Scientist: The target is a cyanophage outer membrane protein-like beta-barrel domain-containing protein from a Bacteroidota bacterium: MFKKLLAAAAALAASTPAAFAGPYLNWETNLSYTGSDYNSSLHELHVGWEGENGPTSYFIQGGPAYSAVDAADNSGLEFSGKAGGAVAVSESVSIYGELSLVTAVENGYGAKGGVKYSF

The starting nanobody, numbered sequentially along its chain, is: QVQLVESGGGLVQAGGSLRLSCAASGRTDRLYRMGWFRQAPGKERDIVAAIRWSSGTTYYADSVKGRFTISRDNAKNTVYLQMNSLKPEDTAVYYCNARDGPPRHPEDLDSWGQGTQVTVSS

Backbone model:
Amino acid sequence: MFKKLLAAAAALAASTPAAFAGPYLNWETNLSYTGSDYNSSLHELHVGWEGENGPTSYFIQGGPAYSAVDAADNSGLEFSGKAGGAVAVSESVSIYGELSLVTAVENGYGAKGGVKYSF
Amino acid sequence: QVQLVESGGGLVQAGGSLRLSCAASGRTDRLYRMGWFRQAPGKERDIVAAIRWSSGTTYYADSVKGRFTISRDNAKNTVYLQMNSLKPEDTAVYYCNARDGPPRHPEDLDSWGQGTQVTVSS
């Protein structure tokens, strides 16, 4: 389901003429704690493609990821990816969203959405 | 947040020229790109021209290539749109726009100016 949606979004984004469309390289480290207790970490090195088309913007990225989870001791090299975008619906309001994947014995999937108002 | 103030619009005869200015103020340390959009009555807001803030790379809509020139002054955080050989079809409200951060950070918002009217009479 999400894989097909991500692939479709990537194909549309790559085929659509857009201002400043192009590739990028991104390194991101995510750490998770509860209070002072370590939960997990995810280190990602992604190749991506991003651009803008009028009031909309988009990106897709993916690549190797190193995942470590406390208590389960499931450290390892995985694949992760995400895709998302935003649309300005007025001068003050934008809507944005993101879908994500991290591979594992059972894959992790995420979704994010938001509406932002600028005063 | 970035505040944008446009100036330079007005009424001009076909074939004439106008120069729009847009000054950015506030938190300008993360500017990714500035540009100009326009909206004619009954139409959607369309990109006209844009400039990547760090590199100076420019983009133009096909309808304005060769007639309009976008430029920047990084010291003043100001972008300019020189509009030459104006046509009645260029009549619209022109909006300055700035993007704070790259498209891969979709939660960052564009900032918009209030708009300046450009009217080209035939």
């Amino acid at each position: 389901m999400f894989k097909k949606l991500l692939a479709a979004a990537a194909a549309l984004a790559a085929s659509t003429p857009a201002a400043f469309a192009g590739p990028y390289l991104n390194w991101e480290t995510n750490l998770s704690y509860t209070g002072s207790d370590y939960n997990s970490s995810l280190h990602e090195l992604h190749v991506g493609w991003e651009g803008e088309n009028g009031p909309t913007s988009y990106f897709i990225q993916g690549g190797p990821a190193y995942s470590a989870v406390d208590a389960a001791d499931n450290s390892g090299l995985e694949f992760s990816g995400k895709a998302g975008g935003a649309v300005a619906v007025s001068e003050s309001v934008s809507i944005y969203g993101e879908l994500s994947l991290v591979t594992a014995v059972e894959n992790g999937y995420g979704a994010k959405g938001g509406v932002k108002y600028s005063f | 947040q970035v505040q944008l103030v446009e100036s330079g619009g007005g009424l001009v005869q076909a074939g004439g020229s106008l120069r729009l200015s847009c000054a950015a103020s506030g938190r300008t340390d993360r500017l990714y790109r500035m540009g100009w959009f326009r909206q004619a009555p009954g139409k959607e807001r369309d990109i006209v021209a844009a400039i990547r803030w760090s590199s100076g790379t420019t983009y133009y809509a096909d309808s304005v290539k060769g007639r309009f020139t976008i430029s920047r002054d990084n010291a003043k955080n100001t972008v300019y749109l020189q509009m030459n050989s104006l046509k009645p079809e260029d009549t619209a409200v022109y909006y300055c726009n700035a993007r704070d951060g790259p498209p891969r950070h979709p939660e960052d918002l564009d900032s918009w100016g209030q708009g300046t009217q450009v009217t080209v009479s035939s």

Colleague: All structures and binding outcomes here are predicted, not measured.

Scientist: I'm tempted to drop the variant with tyrosine in place of Arg33, tryptophan in place of Arg104 and leucine in place of Pro106. The arginines pair with target Glu52 and Glu50, respectively, and the proline touches target Phe59 and Gly85. Would I miss a better binder?

Colleague: No, drop it; predicted binding falls sharply. No reliable complex emerges, possibly because two salt bridges disappear together. The starting design remains our reference.

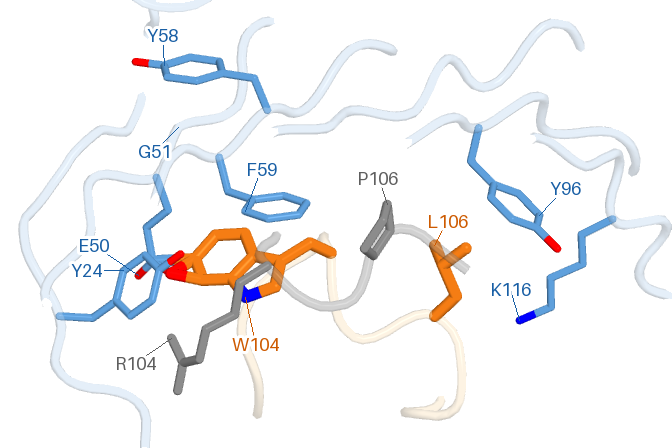
Tryptophan and leucine in place of binder Arg104 and Pro106 near target Glu50 and Phe59, with old side chains gray, new ones orange and target residues blue. These views use one predicted model apiece and draw its polar contacts as dashes; a bond that most other predictions lack is treated as absent in the text.

Scientist: Assume serine in place of Arg33 and glycine in place of Tyr59. Both old residues touch target Phe20, and the tyrosine also meets target Ala19. Is binding predicted to drop?

Colleague: Yes, steeply, and the binder cannot be placed with confidence. Such small replacements probably uncover Phe20, besides giving up the charge pair with target Glu52.

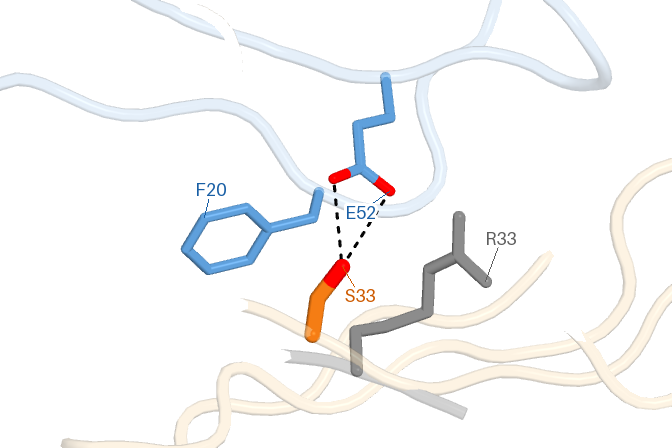
Serine in place of binder Arg33, with target Phe20 and Glu52.

Scientist: Take glutamate in place of Thr57, aspartate in place of Leu109 and tyrosine in place of Asp110. On the target, the threonine grazes Phe20, the leucine touches Ser94, Lys116 and Ser118, and the original aspartate lies near Glu52. Is this a poorer binder than the reference?

Colleague: No, it's predicted to be better, and becomes the reference. Glu57 rests against target Phe20, Asp109 forms a salt bridge with target Lys116, and Tyr110 meets target Ala88. Adding an attraction while removing a repulsion plausibly helps, though no change is isolated.

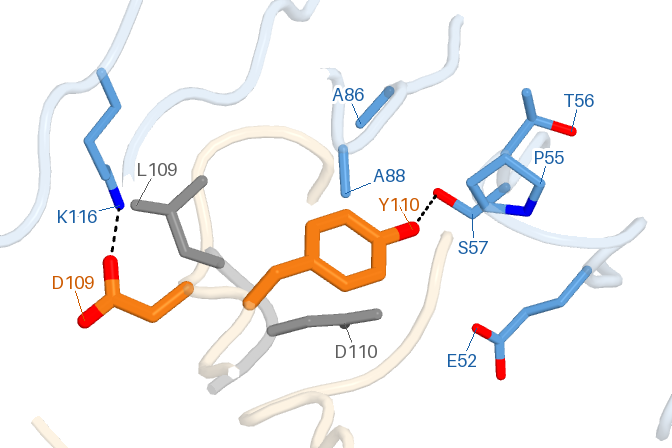
Aspartate and tyrosine in place of binder Leu109 and Asp110, with target Glu52, Ala88 and Lys116.

Scientist: Would I miss a better binder by skipping glycine in place of Ala50 with tyrosine in place of Glu57? Both CDR2 residues currently contact target Phe20.

Colleague: No, modelled binding is much weaker. Gly50 only brushes Phe20, Tyr57 finds no lasting partner, and binder Arg52 loses its contact too. The packing around that ring seems to loosen.

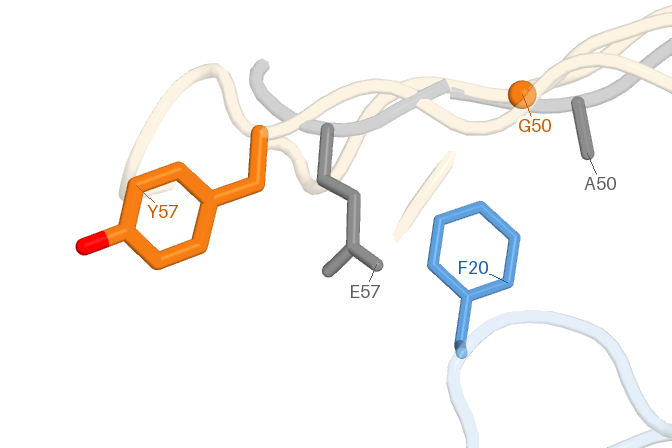
Glycine and tyrosine in place of binder Ala50 and Glu57, with target Phe20.

Scientist: Suppose CDR3 has glycine in place of Pro102, which grazes target Glu50, and proline in place of Tyr110, which touches target Ala88. Does predicted binding fall?

Colleague: Yes, a long way, with no dependable pose. Glycine frees the backbone and proline restricts it, so the loop may lose its shape.

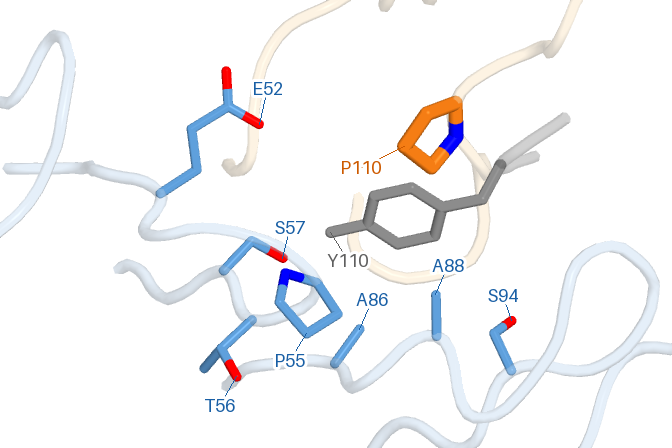
Proline in place of binder Tyr110, with target Glu52 and Ala88.

Scientist: Is the binder poorer with isoleucine in place of Glu57 and aspartate in place of Tyr110? Those positions contact target Phe20 and Ala88, respectively.

Colleague: Yes, it's predicted to be poorer. Ile57 hardly reaches Phe20, and Asp110 holds no steady contact. Lost packing could explain it, as could returning an acid to the neighborhood of target Glu52.

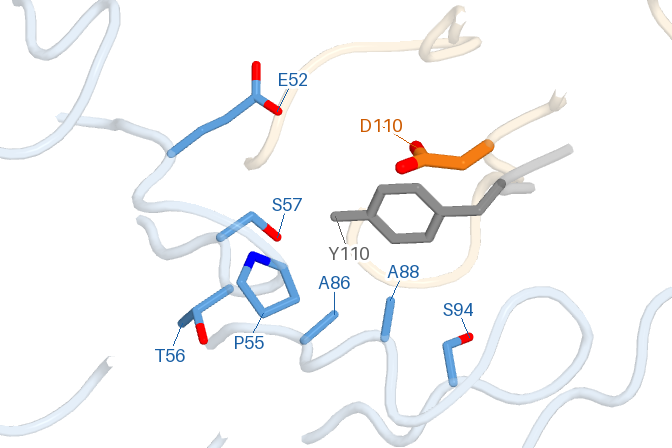
Aspartate in place of binder Tyr110, with target Glu52 and Ala88.

Scientist: I might omit methionine in place of both Ile51 and Arg104, plus tryptophan in place of Glu107. Ile51 skims target Phe20; Arg104 meets target Tyr24, Phe59 and Glu50; Glu107 touches target Tyr96 and has a backbone hydrogen bond with target Lys116. Would I lose an improvement?

Colleague: No, computed binding declines greatly, leaving no trustworthy complex. Methionine is long but uncharged, so the missing bridge to Glu50 is one suspect.

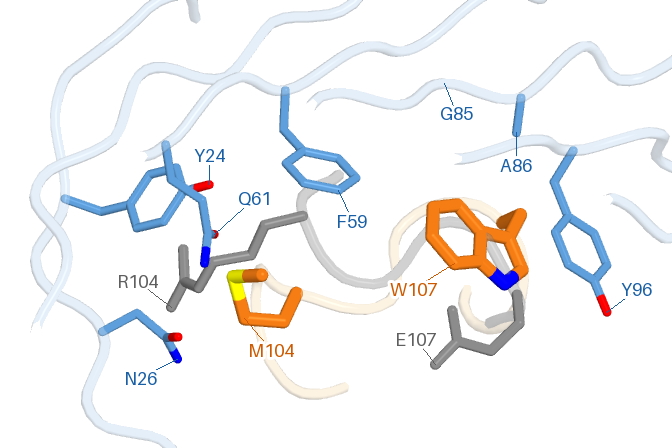
Methionine and tryptophan in place of binder Arg104 and Glu107, with target Tyr24, Phe59 and Tyr96.

Scientist: Assume histidine in place of Tyr32, a CDR1 residue lightly touching target Phe20, Glu50 and Glu52, and valine in place of Tyr110, against target Ala88. Is binding expected to drop?

Colleague: Yes, it's expected to drop. Neither new residue keeps a stable contact. Binder Arg99 gains a salt bridge to target Glu52 and a hydrogen bond to target Ser57, while binder Pro103 shifts from Ser57 to Glu52. Those gains apparently don't compensate, and valine may be too short to reach Ala88.

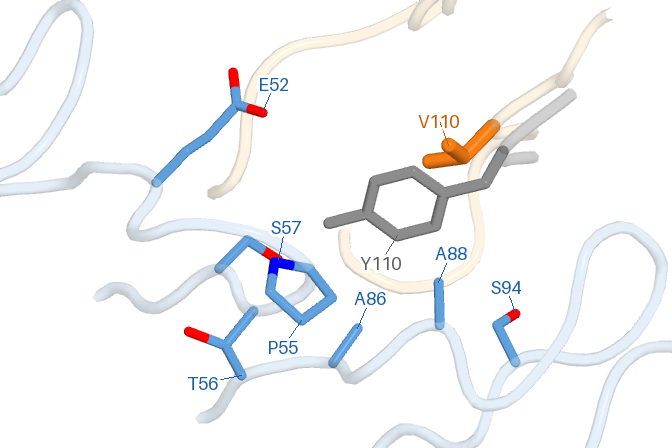
Valine in place of binder Tyr110, with target Glu52, Ser57 and Ala88.

Scientist: Consider aspartate in place of Ser55, which has no steady target contact, and alanine in place of Asp108, which grazes target Lys116. Is that poorer than the reference?

Colleague: No, it's predicted to bind far better, and becomes the reference. Asp55 still has no lasting partner and Ala108 still only grazes Lys116, so the contacts don't explain the gain.

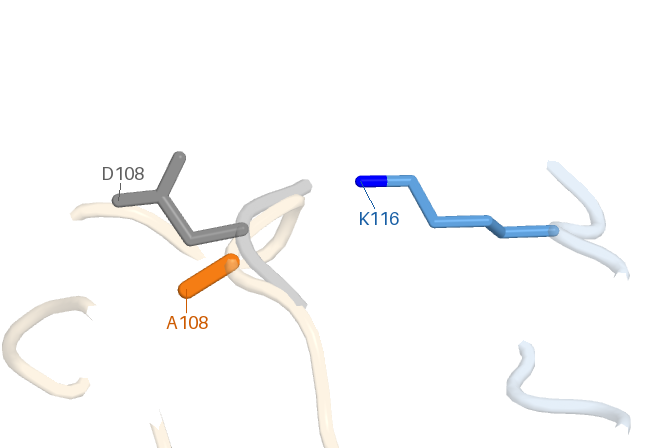
Alanine in place of binder Asp108, with target Lys116.

Scientist: I'm inclined to discard proline in place of Arg52 with phenylalanine in place of Glu57. Both existing residues lie against target Phe20. Would I miss a stronger binder?

Colleague: No, predicted binding is far weaker. Pro52 keeps that contact, but Phe57 scarcely makes it and binder Tyr59 loses it, although binder Arg99 gains a bridge to target Glu52. The changes may distort CDR2 around the ring.

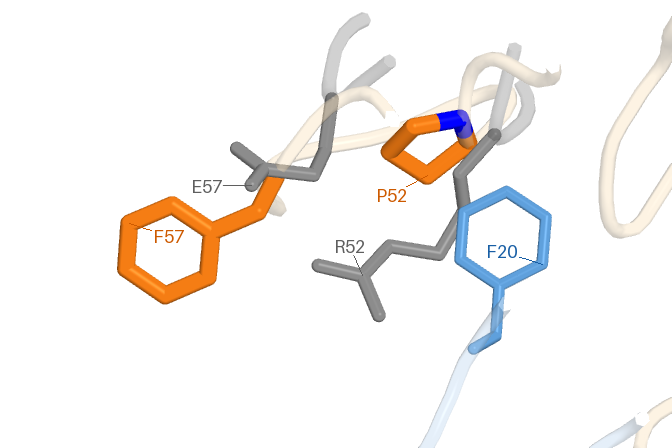
Proline and phenylalanine in place of binder Arg52 and Glu57, with target Phe20.

Scientist: Imagine isoleucine in place of Pro103 and tyrosine in place of Arg104. The proline sits on target Glu50, Gly51 and Ser57; the arginine pairs with that glutamate and touches target Tyr24 and Phe59. Does modelled binding decline?

Colleague: Yes, severely, with no convincing pose. Tyrosine could suit aromatic neighbors but lacks the positive charge, and removing proline may loosen the loop.

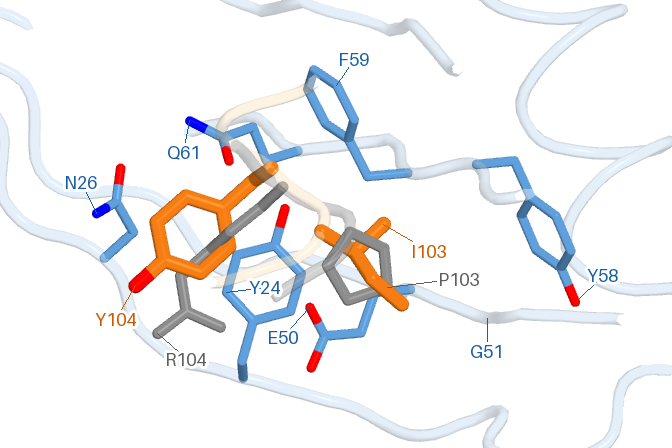
Isoleucine and tyrosine in place of binder Pro103 and Arg104, with target Tyr24, Glu50 and Phe59.

Scientist: Is binding poorer with histidine in place of Arg33, phenylalanine in place of Ala50 and arginine in place of Glu107? The first two positions touch target Phe20, Arg33 bridges to target Glu52, and Glu107 meets target Tyr96 and Lys116.

Colleague: Yes, much poorer in the prediction, and the placement is uncertain. Crowding at Phe20, a lost salt bridge and positive charge near Lys116 could each contribute.

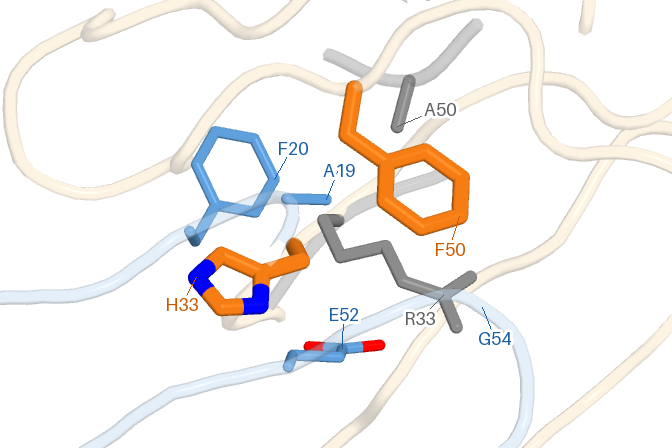
Histidine and phenylalanine in place of binder Arg33 and Ala50, with target Phe20 and Glu52.

Scientist: Would I overlook a better binder by dropping tyrosine in place of Arg33 with glycine in place of Arg99? Arg33 contacts target Phe20 and Glu52, while Arg99 hydrogen-bonds to target Ser57.

Colleague: No, expected binding falls heavily, without a reliable complex. Removing two positive charges probably suits this acidic patch badly.

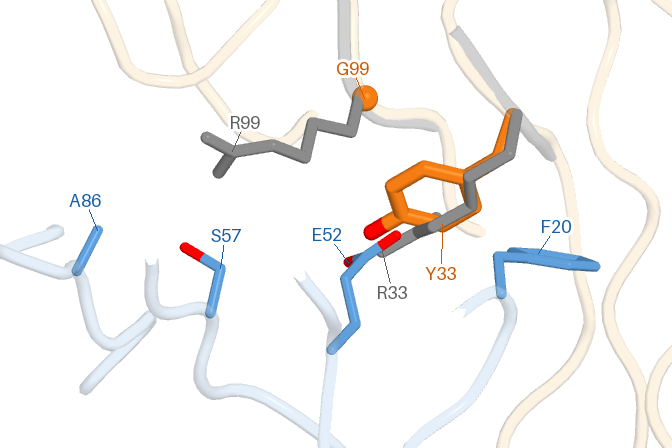
Tyrosine and glycine in place of binder Arg33 and Arg99, laid onto the reference pose with target Phe20, Glu52 and Ser57.

Scientist: Assume tryptophan in place of Tyr32, which skims target Phe20, Glu50 and Glu52, and isoleucine in place of Pro103, seated on target Glu50, Gly51 and Ser57. Is a drop predicted?

Colleague: Yes, a large one, and no pose is convincing. Both variants carrying Ile103 fare badly, suggesting that compact proline fits here, though each includes another change.

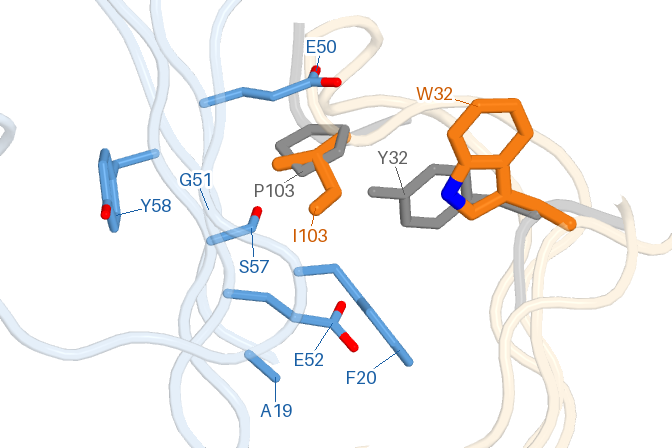
Isoleucine and tryptophan in place of binder Pro103 and Tyr32, with target Phe20, Glu50 and Gly51.

Scientist: What about isoleucine in place of Glu57, beside target Phe20, and leucine in place of Tyr110, beside target Ala88? Is that poorer than the reference?

Colleague: Yes, predicted binding is poorer. Both replacements only brush those partners, and binder Pro103 loses target Ser57. Hydrophobic character alone seems insufficient; reach and shape may matter more.

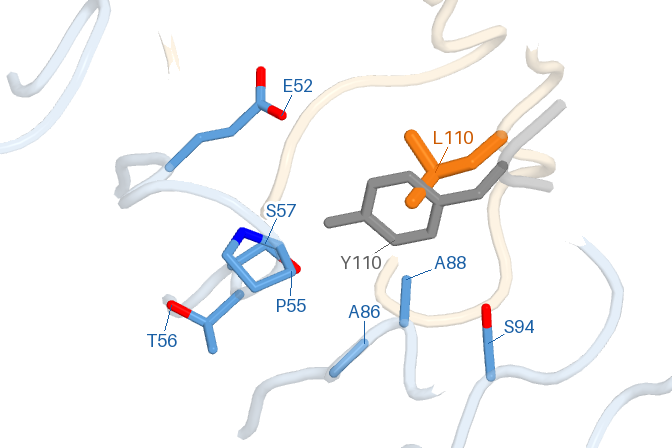
Leucine in place of binder Tyr110, with target Ser57 and Ala88.

Scientist: I'm tempted to skip arginine in place of Pro106 with glutamate in place of Asp109. The proline touches target Phe59 and Gly85, and the aspartate pairs with target Lys116. Would I miss a gain?

Colleague: No, computed binding drops sharply. Arg106 reaches target Tyr96 and bridges to target Glu98, but approaches the positive target Lys112. Glu109 merely grazes target Lys116 and Ser118, and binder Pro103 trades target Ser57 for Glu52. The new bridge probably cannot repay the repulsion and lost contacts.

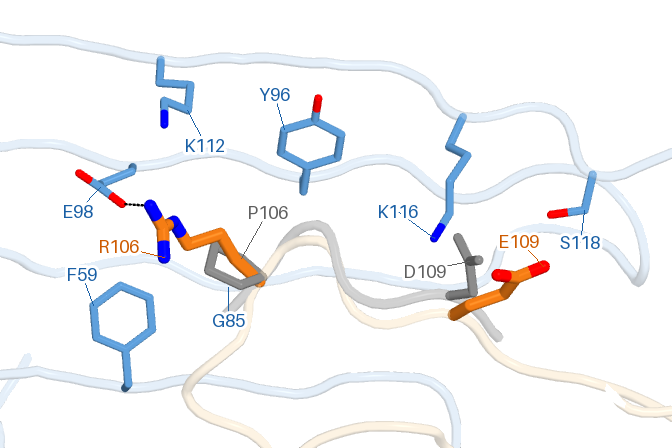
Arginine and glutamate in place of binder Pro106 and Asp109, with target Glu98, Lys112 and Lys116.

Scientist: Suppose we have asparagine in place of Tyr32 and leucine in place of both Arg99 and Pro106. On the target, the tyrosine brushes Phe20, Glu50 and Glu52, the arginine hydrogen-bonds to Ser57, and the proline meets Phe59 and Gly85. Does predicted binding weaken?

Colleague: Yes, greatly, with no credible placement. Leucine's side chain offers neither hydrogen bonding nor proline's rigidity, which may unsettle CDR3.

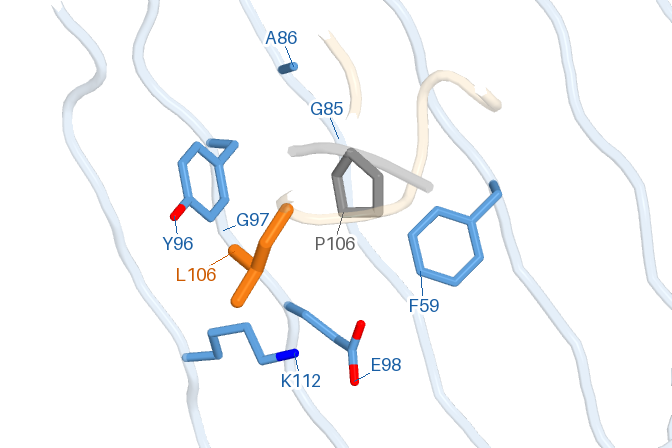
Leucine in place of binder Pro106, laid onto the reference pose with target Phe59 and Gly85.

Scientist: Is the binder poorer with arginine in place of Pro102 and tryptophan in place of Arg104? Pro102 grazes target Glu50, while Arg104 pairs with it and touches target Tyr24 and Phe59.

Colleague: Yes, it's predicted to be far poorer. Yet Arg102 takes over the salt bridge, and Trp104 keeps the aromatic contacts and the backbone hydrogen bond to Glu50 while adding target Asn26. The contacts don't account for this loss.

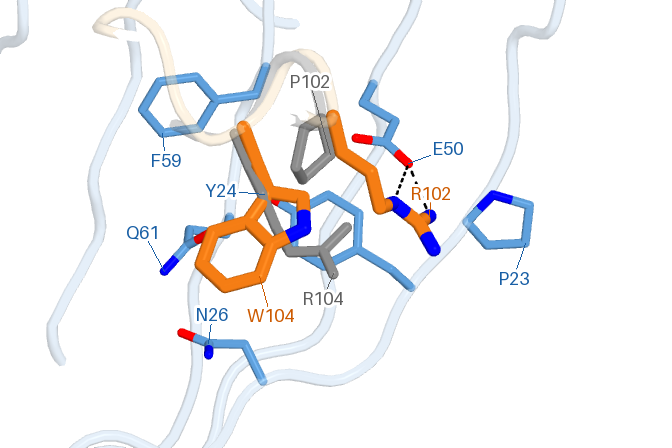
Tryptophan and arginine in place of binder Arg104 and Pro102, with target Tyr24, Asn26, Glu50 and Phe59.

Scientist: Which design comes out best overall?

Colleague: The one carrying Asp55, Glu57, Ala108, Asp109 and Tyr110, predicted to bind far better than the start, with a confidently modelled interface: QVQLVESGGGLVQAGGSLRLSCAASGRTDRLYRMGWFRQAPGKERDIVAAIRWSDGETYYADSVKGRFTISRDNAKNTVYLQMNSLKPEDTAVYYCNARDGPPRHPEADYSWGQGTQVTVSS

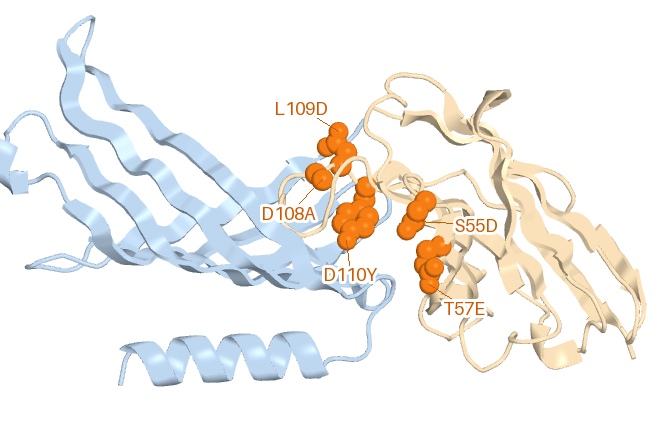
The whole final complex, with the target pale blue, the binder pale orange and side chains differing from the start as orange spheres.

Scientist: So what does this target want from a binder?

Colleague: The predictions favor enclosing target Phe20 with a small Ala50 and the longer Arg33, Arg52, Glu57 and Tyr59. They also favor matched charges: binder Arg33, Arg104 and framework Arg45 opposite target Glu52, Glu50 and Glu91, respectively, and a short acid at binder 109 facing target Lys116.

Along the target's strands, they favor compact prolines at binder 103 and 106, Arg99 bonding to target Ser57, Glu107 against target Tyr96, and tyrosine at 110 reaching target Ala88. Binder Asp55 and Ala108 are worth keeping together, although their benefit is unexplained.

Because the changes come in groups, each preference is an inference. Still, the predictions argue against removing the interface arginines, replacing the CDR3 prolines or disturbing the packing around target Phe20, even when a new salt bridge appears in exchange.